The surface covered by the binder lay mainly on helices near the two ends of the target, a four helix bundle protein from a Myxococcales bacterium, possibly one domain of a longer chain. The binder was a nanobody of 114 residues. All structures and binding effects described here were predicted rather than measured.

Target sequence: MKFYAEELSIQFIETLVPLMPKIKQRDKSLEDQLRRASCSIGLNCAEAAGSDPGNRRARLFTAAGSARESQHALRQAIAWRHISAGEAEAALRLVGRIVAILWRMTR

Starting nanobody: QVQLVETGGGLVQPGGSLRLSCTASGFTFSLFGMTWYRQAPGKQRELVAVIRMTGSRTNYTDSVRGRFTISRDNTKNMVYLQMNSLKPEDTAVYYCNVLAYDSWGQGTQVTVSS

Predicted complex (target, then binder):
């Protein structure tokens, strides 16, 4: 079975590409936090896929935490008005889906 | 509401070709990746191909790599699957899907048989 969270994490990053310069221009710290958290999702999913069952679960928990952090960082960017909710609609949809999938996988 | 309609399935001999089409509506098509899945009788659905929103970034399951090509036309809200060198093991119902919405069409039957 293909690892859906890993694929969605790439699609999520693609939706962030036009947003990140707008965030960085006003808030370098928040942009850096979002960039690191969003990259961490897919990297931990990839490492989980190559790991024994115990390490796999730990990596998936880390990916889930990074997905929630990315989601919150996006909400902060909207609240600070670095970007609009409309601009972030696709990104919010994708990270919300990733959060839901990783929660299901780590229950 | 998201709607996905697959067409282009049929009966074909081994070694033949088919082109599947999927019409999508109810979401901003150009902002999301699209996938093709297939399900043979008695088996789980399996991923066949992925195309991401930006350009021709694609990926394939190993059993179809080199034989199948996924493509999209964002002006028509269409995704395609060109299937060449078809084998009996490609027999399945083929579904297009948008993972972001977890939405599925009714599928289109592909049968590869002598």
């Amino acid at each position: 079975m293909k690892f859906y969270a890993e694929e969605l994490s790439i699609q999520f990053i693609e939706t962030l590409v036009p947003l990140m310069p707008k965030i960085k221009q006003r808030d370098k710290s928040l942009e850096d936090q979002l960039r690191r958290a969003s990259c961490s999702i897919g990297l931990n999913c990839a490492e989980a896929a190559g790991s024994d069952p115990g390490n796999r679960r730990a990596r998936l928990f880390t990916a889930a935490g990074s997905a929630r952090e990315s989601q919150h960082a996006l909400r902060q960017a909207i609240a600070w008005r670095h970007i609009s909710a409309g601009e972030a609609e696709a990104a919010l949809r994708l990270v919300g889906r990733i959060v839901a999938i990783l929660w299901r996988m780590t229950r | 509401q998201v709607q996905l309609v697959e067409t282009g399935g049929g009966l074909v001999q081994p070694g033949g070709s088919l082109r599947l089409s999927c019409t999508a509506s109810g979401f901003t098509f150009s902002l999301f990746g699209m996938t093709w899945y297939r399900q043979a009788p008695g088996k789980q659905r399996e991923l066949v191909a992925v195309i991401r929103m930006t350009g021709s970034r694609t990926n394939y399951t190993d059993s179809v790599r080199g034989r199948f090509t996924i493509s999209r036309d964002n002006t028509k809200n269409m995704v395609y699957l060109q299937m060449n060198s078809l084998k009996p093991e490609d027999t399945a119902v083929y579904y297009c899907n948008v993972l972001a919405y977890d939405s599925w069409g009714q599928g289109t039957q592909v049968t590869v048989s002598s």

Numbering is sequential along each chain, not by an antibody scheme. The target presented an acidic stretch (Glu7, Glu14), hydrophobic side chains (Tyr4, Leu8, Ile10, Ala90, Leu94) and a basic patch (Arg93, Arg97). Every replacement was made in the nanobody, and each mutant was compared with the reference, the best design up to that point.

## Mutant 1

Leu99Ile, in CDR3, was strongly disfavored by the calculation. Leu99 had rested against target Leu8, its backbone hydrogen-bonded to target Arg97, but the mutant could not be placed reliably. Isoleucine is equally hydrophobic, so its branching next to the backbone may have been the difficulty.

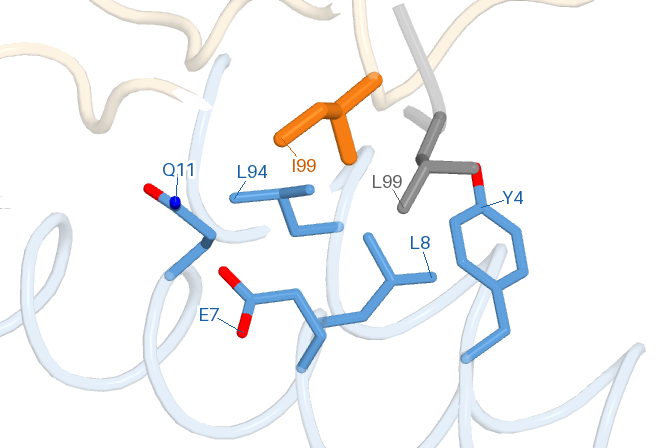
Leu99Ile near target Tyr4, Leu8 and Leu94, with the old side chain gray, the new one orange and target residues blue. Only one of the repeated predictions is pictured each time, with dashes for its possible hydrogen bonds; a bond that most other predictions lack is treated as absent in the text.

## Mutant 2

With Thr54Asp, in CDR2, computed binding went down sharply. The threonine had no consistent target contact, yet the mutant lacked a dependable binding mode. The new carboxylate may have been repelled by nearby target Glu14.

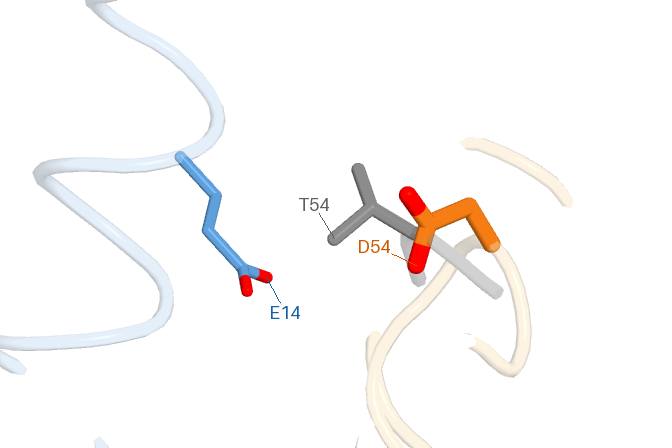
Thr54Asp, overlaid on the earlier pose, beside target Glu14.

## Mutant 3

Asn59Asp, also in CDR2, was predicted to bind more tightly and became the reference. Neither side chain touched the target consistently, so contacts did not explain the gain. Longer-range attraction to target Lys2 was one possibility.

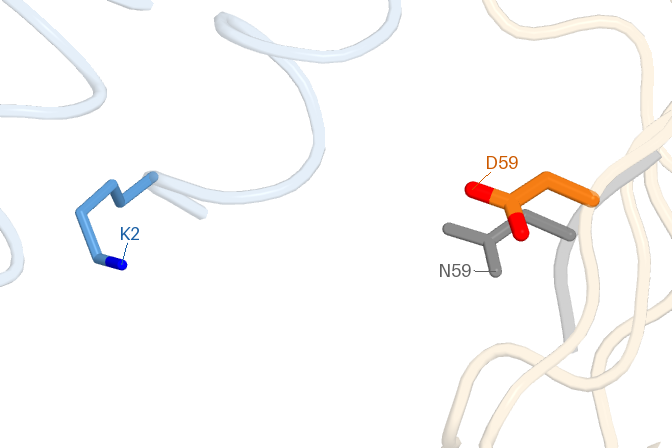
Asn59Asp and target Lys2.

## Mutant 4

Val50Leu, in CDR2, left predicted binding about the same and was not kept. Both side chains lay against target Glu7. Elsewhere, nanobody Arg57 lost a salt bridge to target Glu14, and nanobody Leu99 lost contact with target Leu8, without evident net cost.

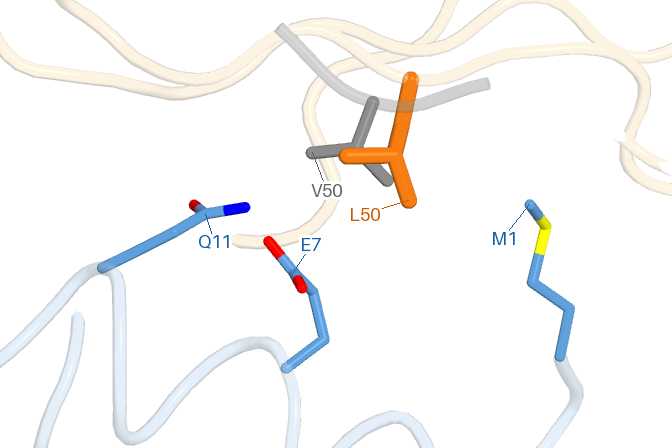
Val50Leu with target Met1, Glu7 and Gln11.

## Mutant 5

Gly33Phe in CDR1, Arg57Asn in CDR2 and Leu99Trp in CDR3 together made predicted binding much weaker. In the reference, Gly33 had grazed target Gln11, Arg57 had paired with target Glu14, and Leu99 had met target Tyr4, Glu7 and Leu8. No reliable pose remained. The added rings may have crowded the interface, but no single replacement could be blamed.

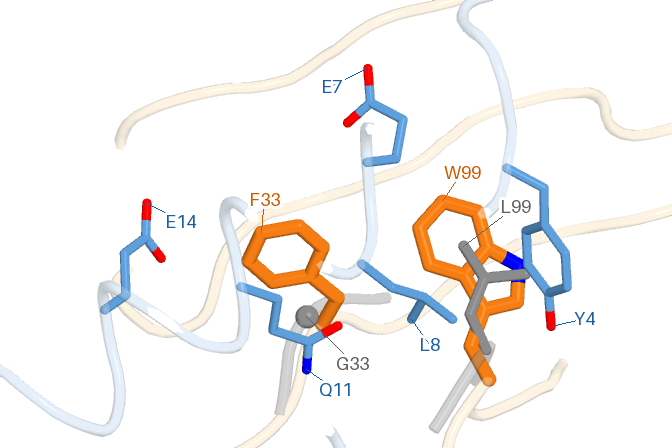
Leu99Trp and Gly33Phe facing target Tyr4, Glu7, Leu8 and Gln11.

## Mutant 6

The combination of Phe32Ile in CDR1, Arg52Lys in CDR2 and Ala100Gly in CDR3 was far inferior by the score. Phe32 had covered target Ala90, Arg93 and Leu94, while Ala100 also touched Leu94. Arg52 had formed a salt bridge with target Glu7 and lain along Ile10 and Glu14. The mutant's placement was uncertain. It gave up an aromatic ring, a broad guanidinium group and a methyl, and any of these losses might have mattered.

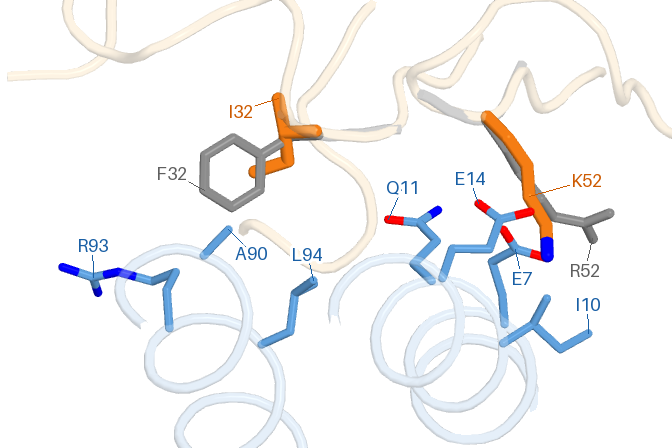
Arg52Lys and Phe32Ile, overlaid on the earlier pose, near target Glu7, Glu14, Arg93 and Leu94.

## Mutant 7

Thr54Ser made little difference to computed binding, and the reference stood. Serine brushed target Glu14, where threonine had made no lasting contact. Its tolerance fitted the idea that aspartate's charge had been the problem here.

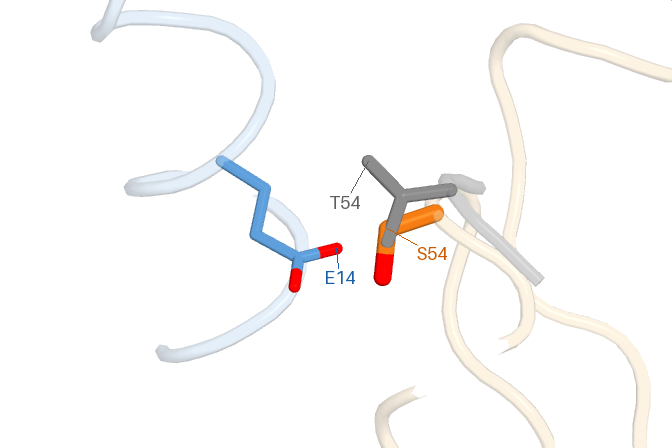
Thr54Ser beside target Glu14.

## Mutant 8

The calculation neither favored nor disfavored Val50Ile, which was set aside. Isoleucine leaned on target Glu7 as valine and leucine had, suggesting room for several aliphatic shapes.

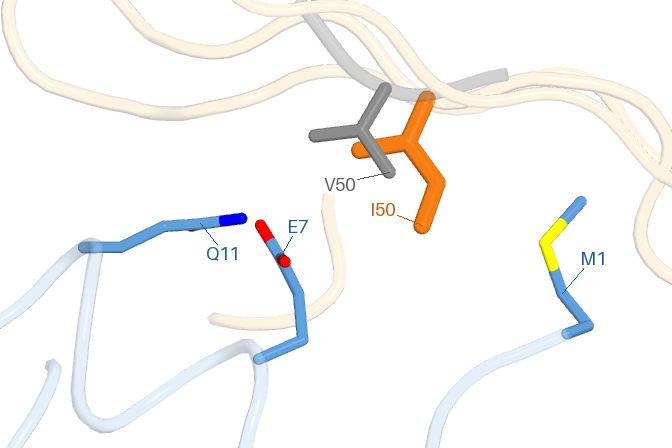
Val50Ile with target Met1, Glu7 and Gln11.

## Mutant 9

Arg57Val raised computed binding and joined Asp59 in the reference. The salt bridge to target Glu14 disappeared and valine made no persistent contact, but nanobody framework residue Tyr37 gained a hydrogen bond to target Tyr4. Exposed salt bridges often contribute little, and giving this one up may have let the nanobody settle differently.

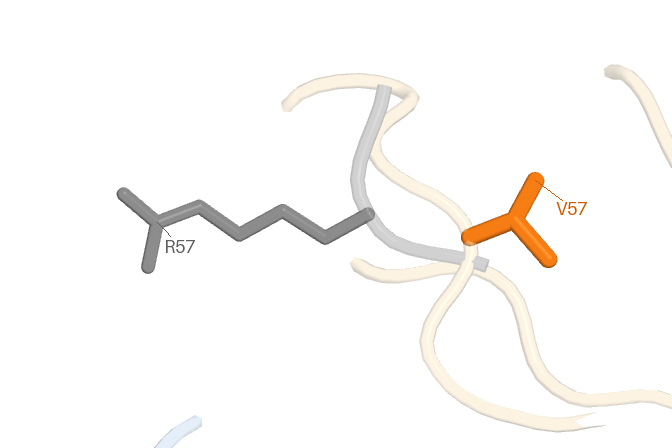
Arg57Val, with the old binder overlaid on the new pose and no target residue close enough to draw.

## Mutant 10

Leu31Val and Phe32Trp in CDR1, combined with Leu99Ile, were predicted to bind far more weakly. Leu31 had touched target Ala90, beside the patch under Phe32, and Leu99 had met target Tyr4 and Leu8. The mutant had no trustworthy pose. Since Leu99Ile alone had been heavily disfavored earlier, little could be inferred about the CDR1 replacements.

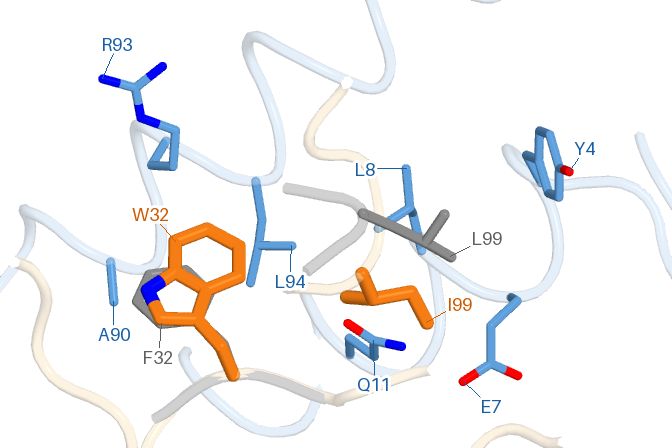
Phe32Trp and Leu99Ile, overlaid on the earlier pose, near target Tyr4, Leu8, Ala90 and Leu94.

## Mutant 11

Ala100Gly, now on its own, greatly lowered computed binding. Alanine's methyl had sat against target Leu94, and without it the complex could not be modelled with confidence. Glycine probably both removed hydrophobic contact and loosened CDR3. This replacement might have sufficed to explain mutant 6.

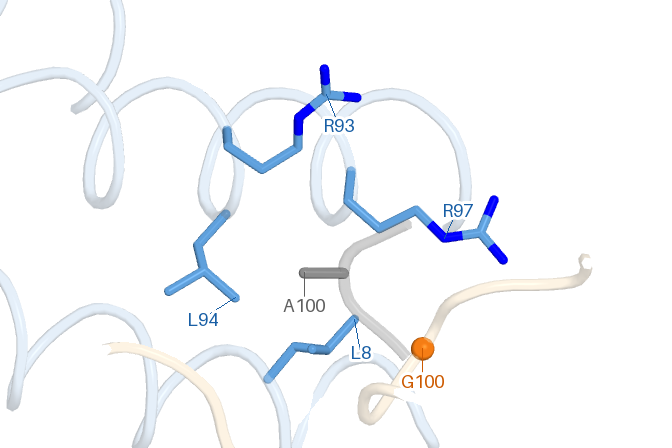
Ala100Gly, overlaid on the earlier pose, among target Leu8, Arg93, Leu94 and Arg97.

## Mutant 12

Thr54Ser, repeated on the reference containing Val57, again left predicted binding essentially unchanged and was not adopted. Both residues only skimmed target Glu14, so the threonine methyl appeared dispensable.

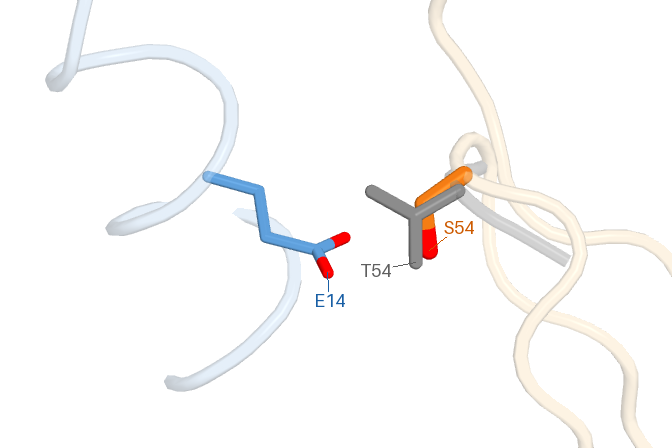
Thr54Ser next to target Glu14.

## Mutant 13

Leu31Met, Val50Leu and Thr54Ser were together favored by the calculation, and all entered the reference. Met31 retained the contact with target Ala90 and also reached target Thr15, bridging two helices. Leu50 stayed against target Glu7, while Ser54 had no regular contact. The latter two replacements had been neutral separately, making the long, flexible methionine a plausible contributor, but it was never tested alone.

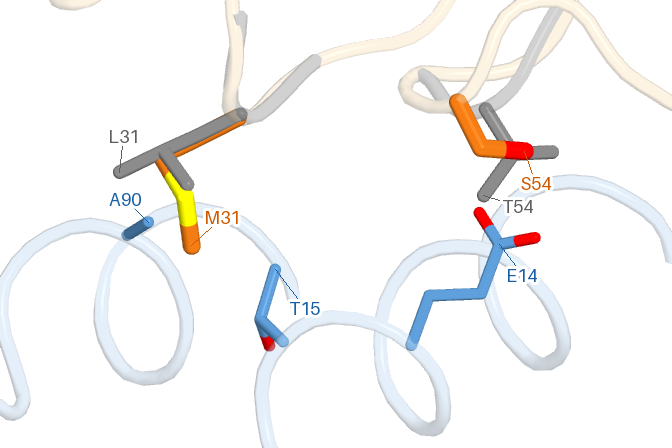
Leu31Met and Thr54Ser with target Glu14, Thr15 and Ala90.

## Mutant 14

Predicted binding was much weaker when Arg52Tyr was combined with Tyr101Lys and Asp102Glu in CDR3. Arg52 and Asp102 had formed salt bridges with target Glu7 and Arg97, respectively, and Tyr101 had lain against target Arg93. No convincing pose emerged. Tyrosine could not supply the charge opposite Glu7, lysine may have been repelled by Arg93, and glutamate lengthened the partner of Arg97, but these effects were not separated.

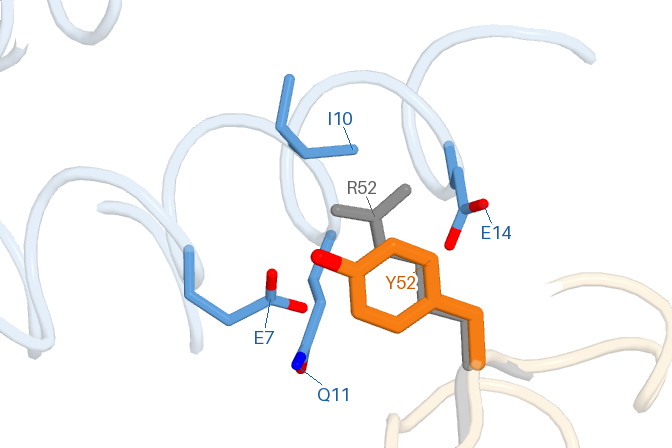
Arg52Tyr, overlaid on the earlier pose, facing target Glu7, Ile10, Gln11 and Glu14.

## Mutant 15

Gly33Phe by itself was heavily disfavored by the calculation. In this reference, the Gly33 backbone was hydrogen-bonded to target Gln11, whereas the mutant's position was poorly defined. So close an approach probably left no space for a ring, which may also have affected mutant 5.

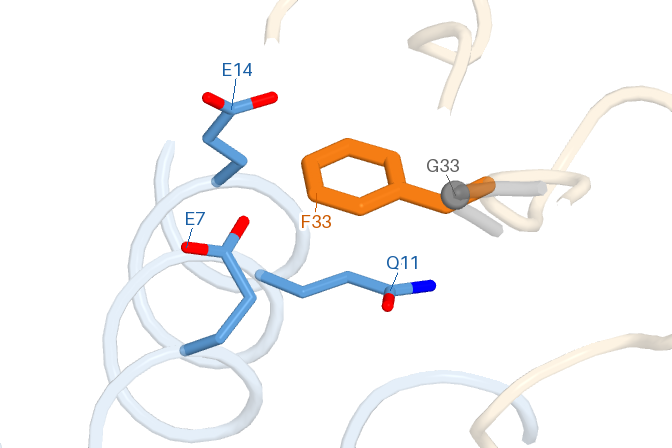
Gly33Phe near target Glu7, Gln11 and Glu14.

## Mutant 16

Met53Leu, in CDR2, was inferior by the score and was dropped. Both side chains touched target Glu14, and nanobody Leu99 even regained contact with target Leu8, so the contacts did not account for the decline. Unbranched methionine may simply have followed the surface better.

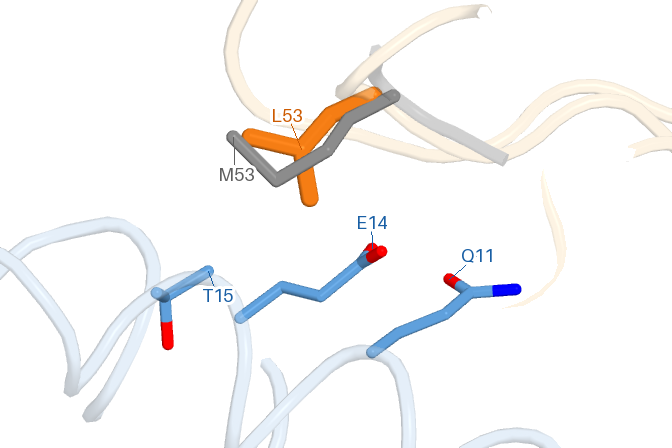
Met53Leu with target Gln11, Glu14 and Thr15.

## Mutant 17

With Ala100Tyr, computed binding fell steeply. Ala100 had touched target Leu94 and made a backbone hydrogen bond to target Arg93, but the mutant found no well-defined pose. Taken with the glycine result, this suggested a snug site that needed a side chain yet could not hold a large one.

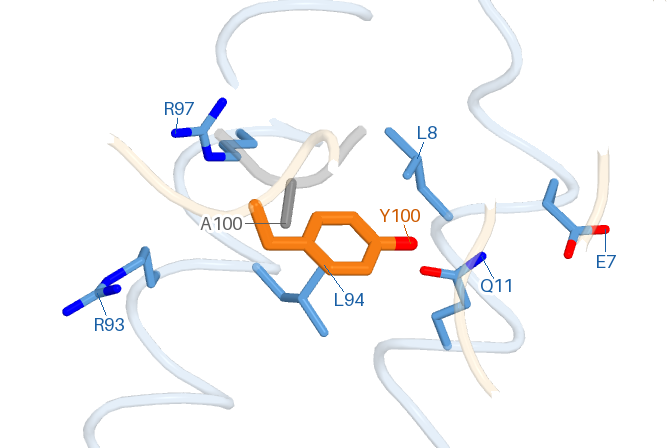
Ala100Tyr among target Leu8, Arg93, Leu94 and Arg97.

## The final design

The best design overall was mutant 13, carrying Leu31Met, Val50Leu, Thr54Ser, Arg57Val and Asn59Asp. It was predicted to bind much more tightly than the starting nanobody, although its modelled interface was only moderately certain.

Final nanobody: QVQLVETGGGLVQPGGSLRLSCTASGFTFSMFGMTWYRQAPGKQRELVALIRMSGSVTDYTDSVRGRFTISRDNTKNMVYLQMNSLKPEDTAVYYCNVLAYDSWGQGTQVTVSS

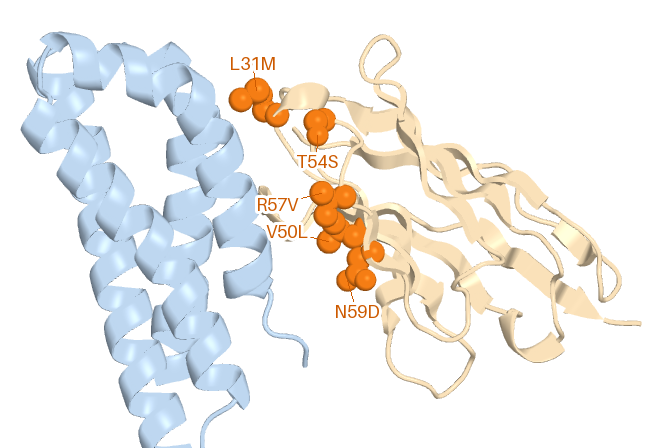
The final complex, with the target pale blue, the nanobody pale orange and side chains that differ from the start as orange spheres.

The predictions favored a closely fitted core: nanobody Gly33 against target Gln11, Leu99 against target Tyr4 and Arg97, and Ala100 against target Leu94. Around it, nanobody Phe32 and Tyr101 laid aromatic rings near target Arg93, while Arg52 and Asp102 complemented the charges of target Glu7 and Arg97. These four residues were replaced only in combinations, so their individual importance remained uncertain. Framework residues Tyr37 and Leu47 extended the interface to target Tyr4 and Lys2.

The gains came around the edges. There the calculation favored nanobody Asp59, Val57 in place of a salt-bridging arginine, and a combination containing Met31. It preferred methionine to leucine at position 53, and accepted valine, leucine or isoleucine at 50 and serine or threonine at 54. The predictions argued against bulky rings at 33 or 100, glycine at 100, isoleucine at 99, and aspartate at 54 beside target Glu14.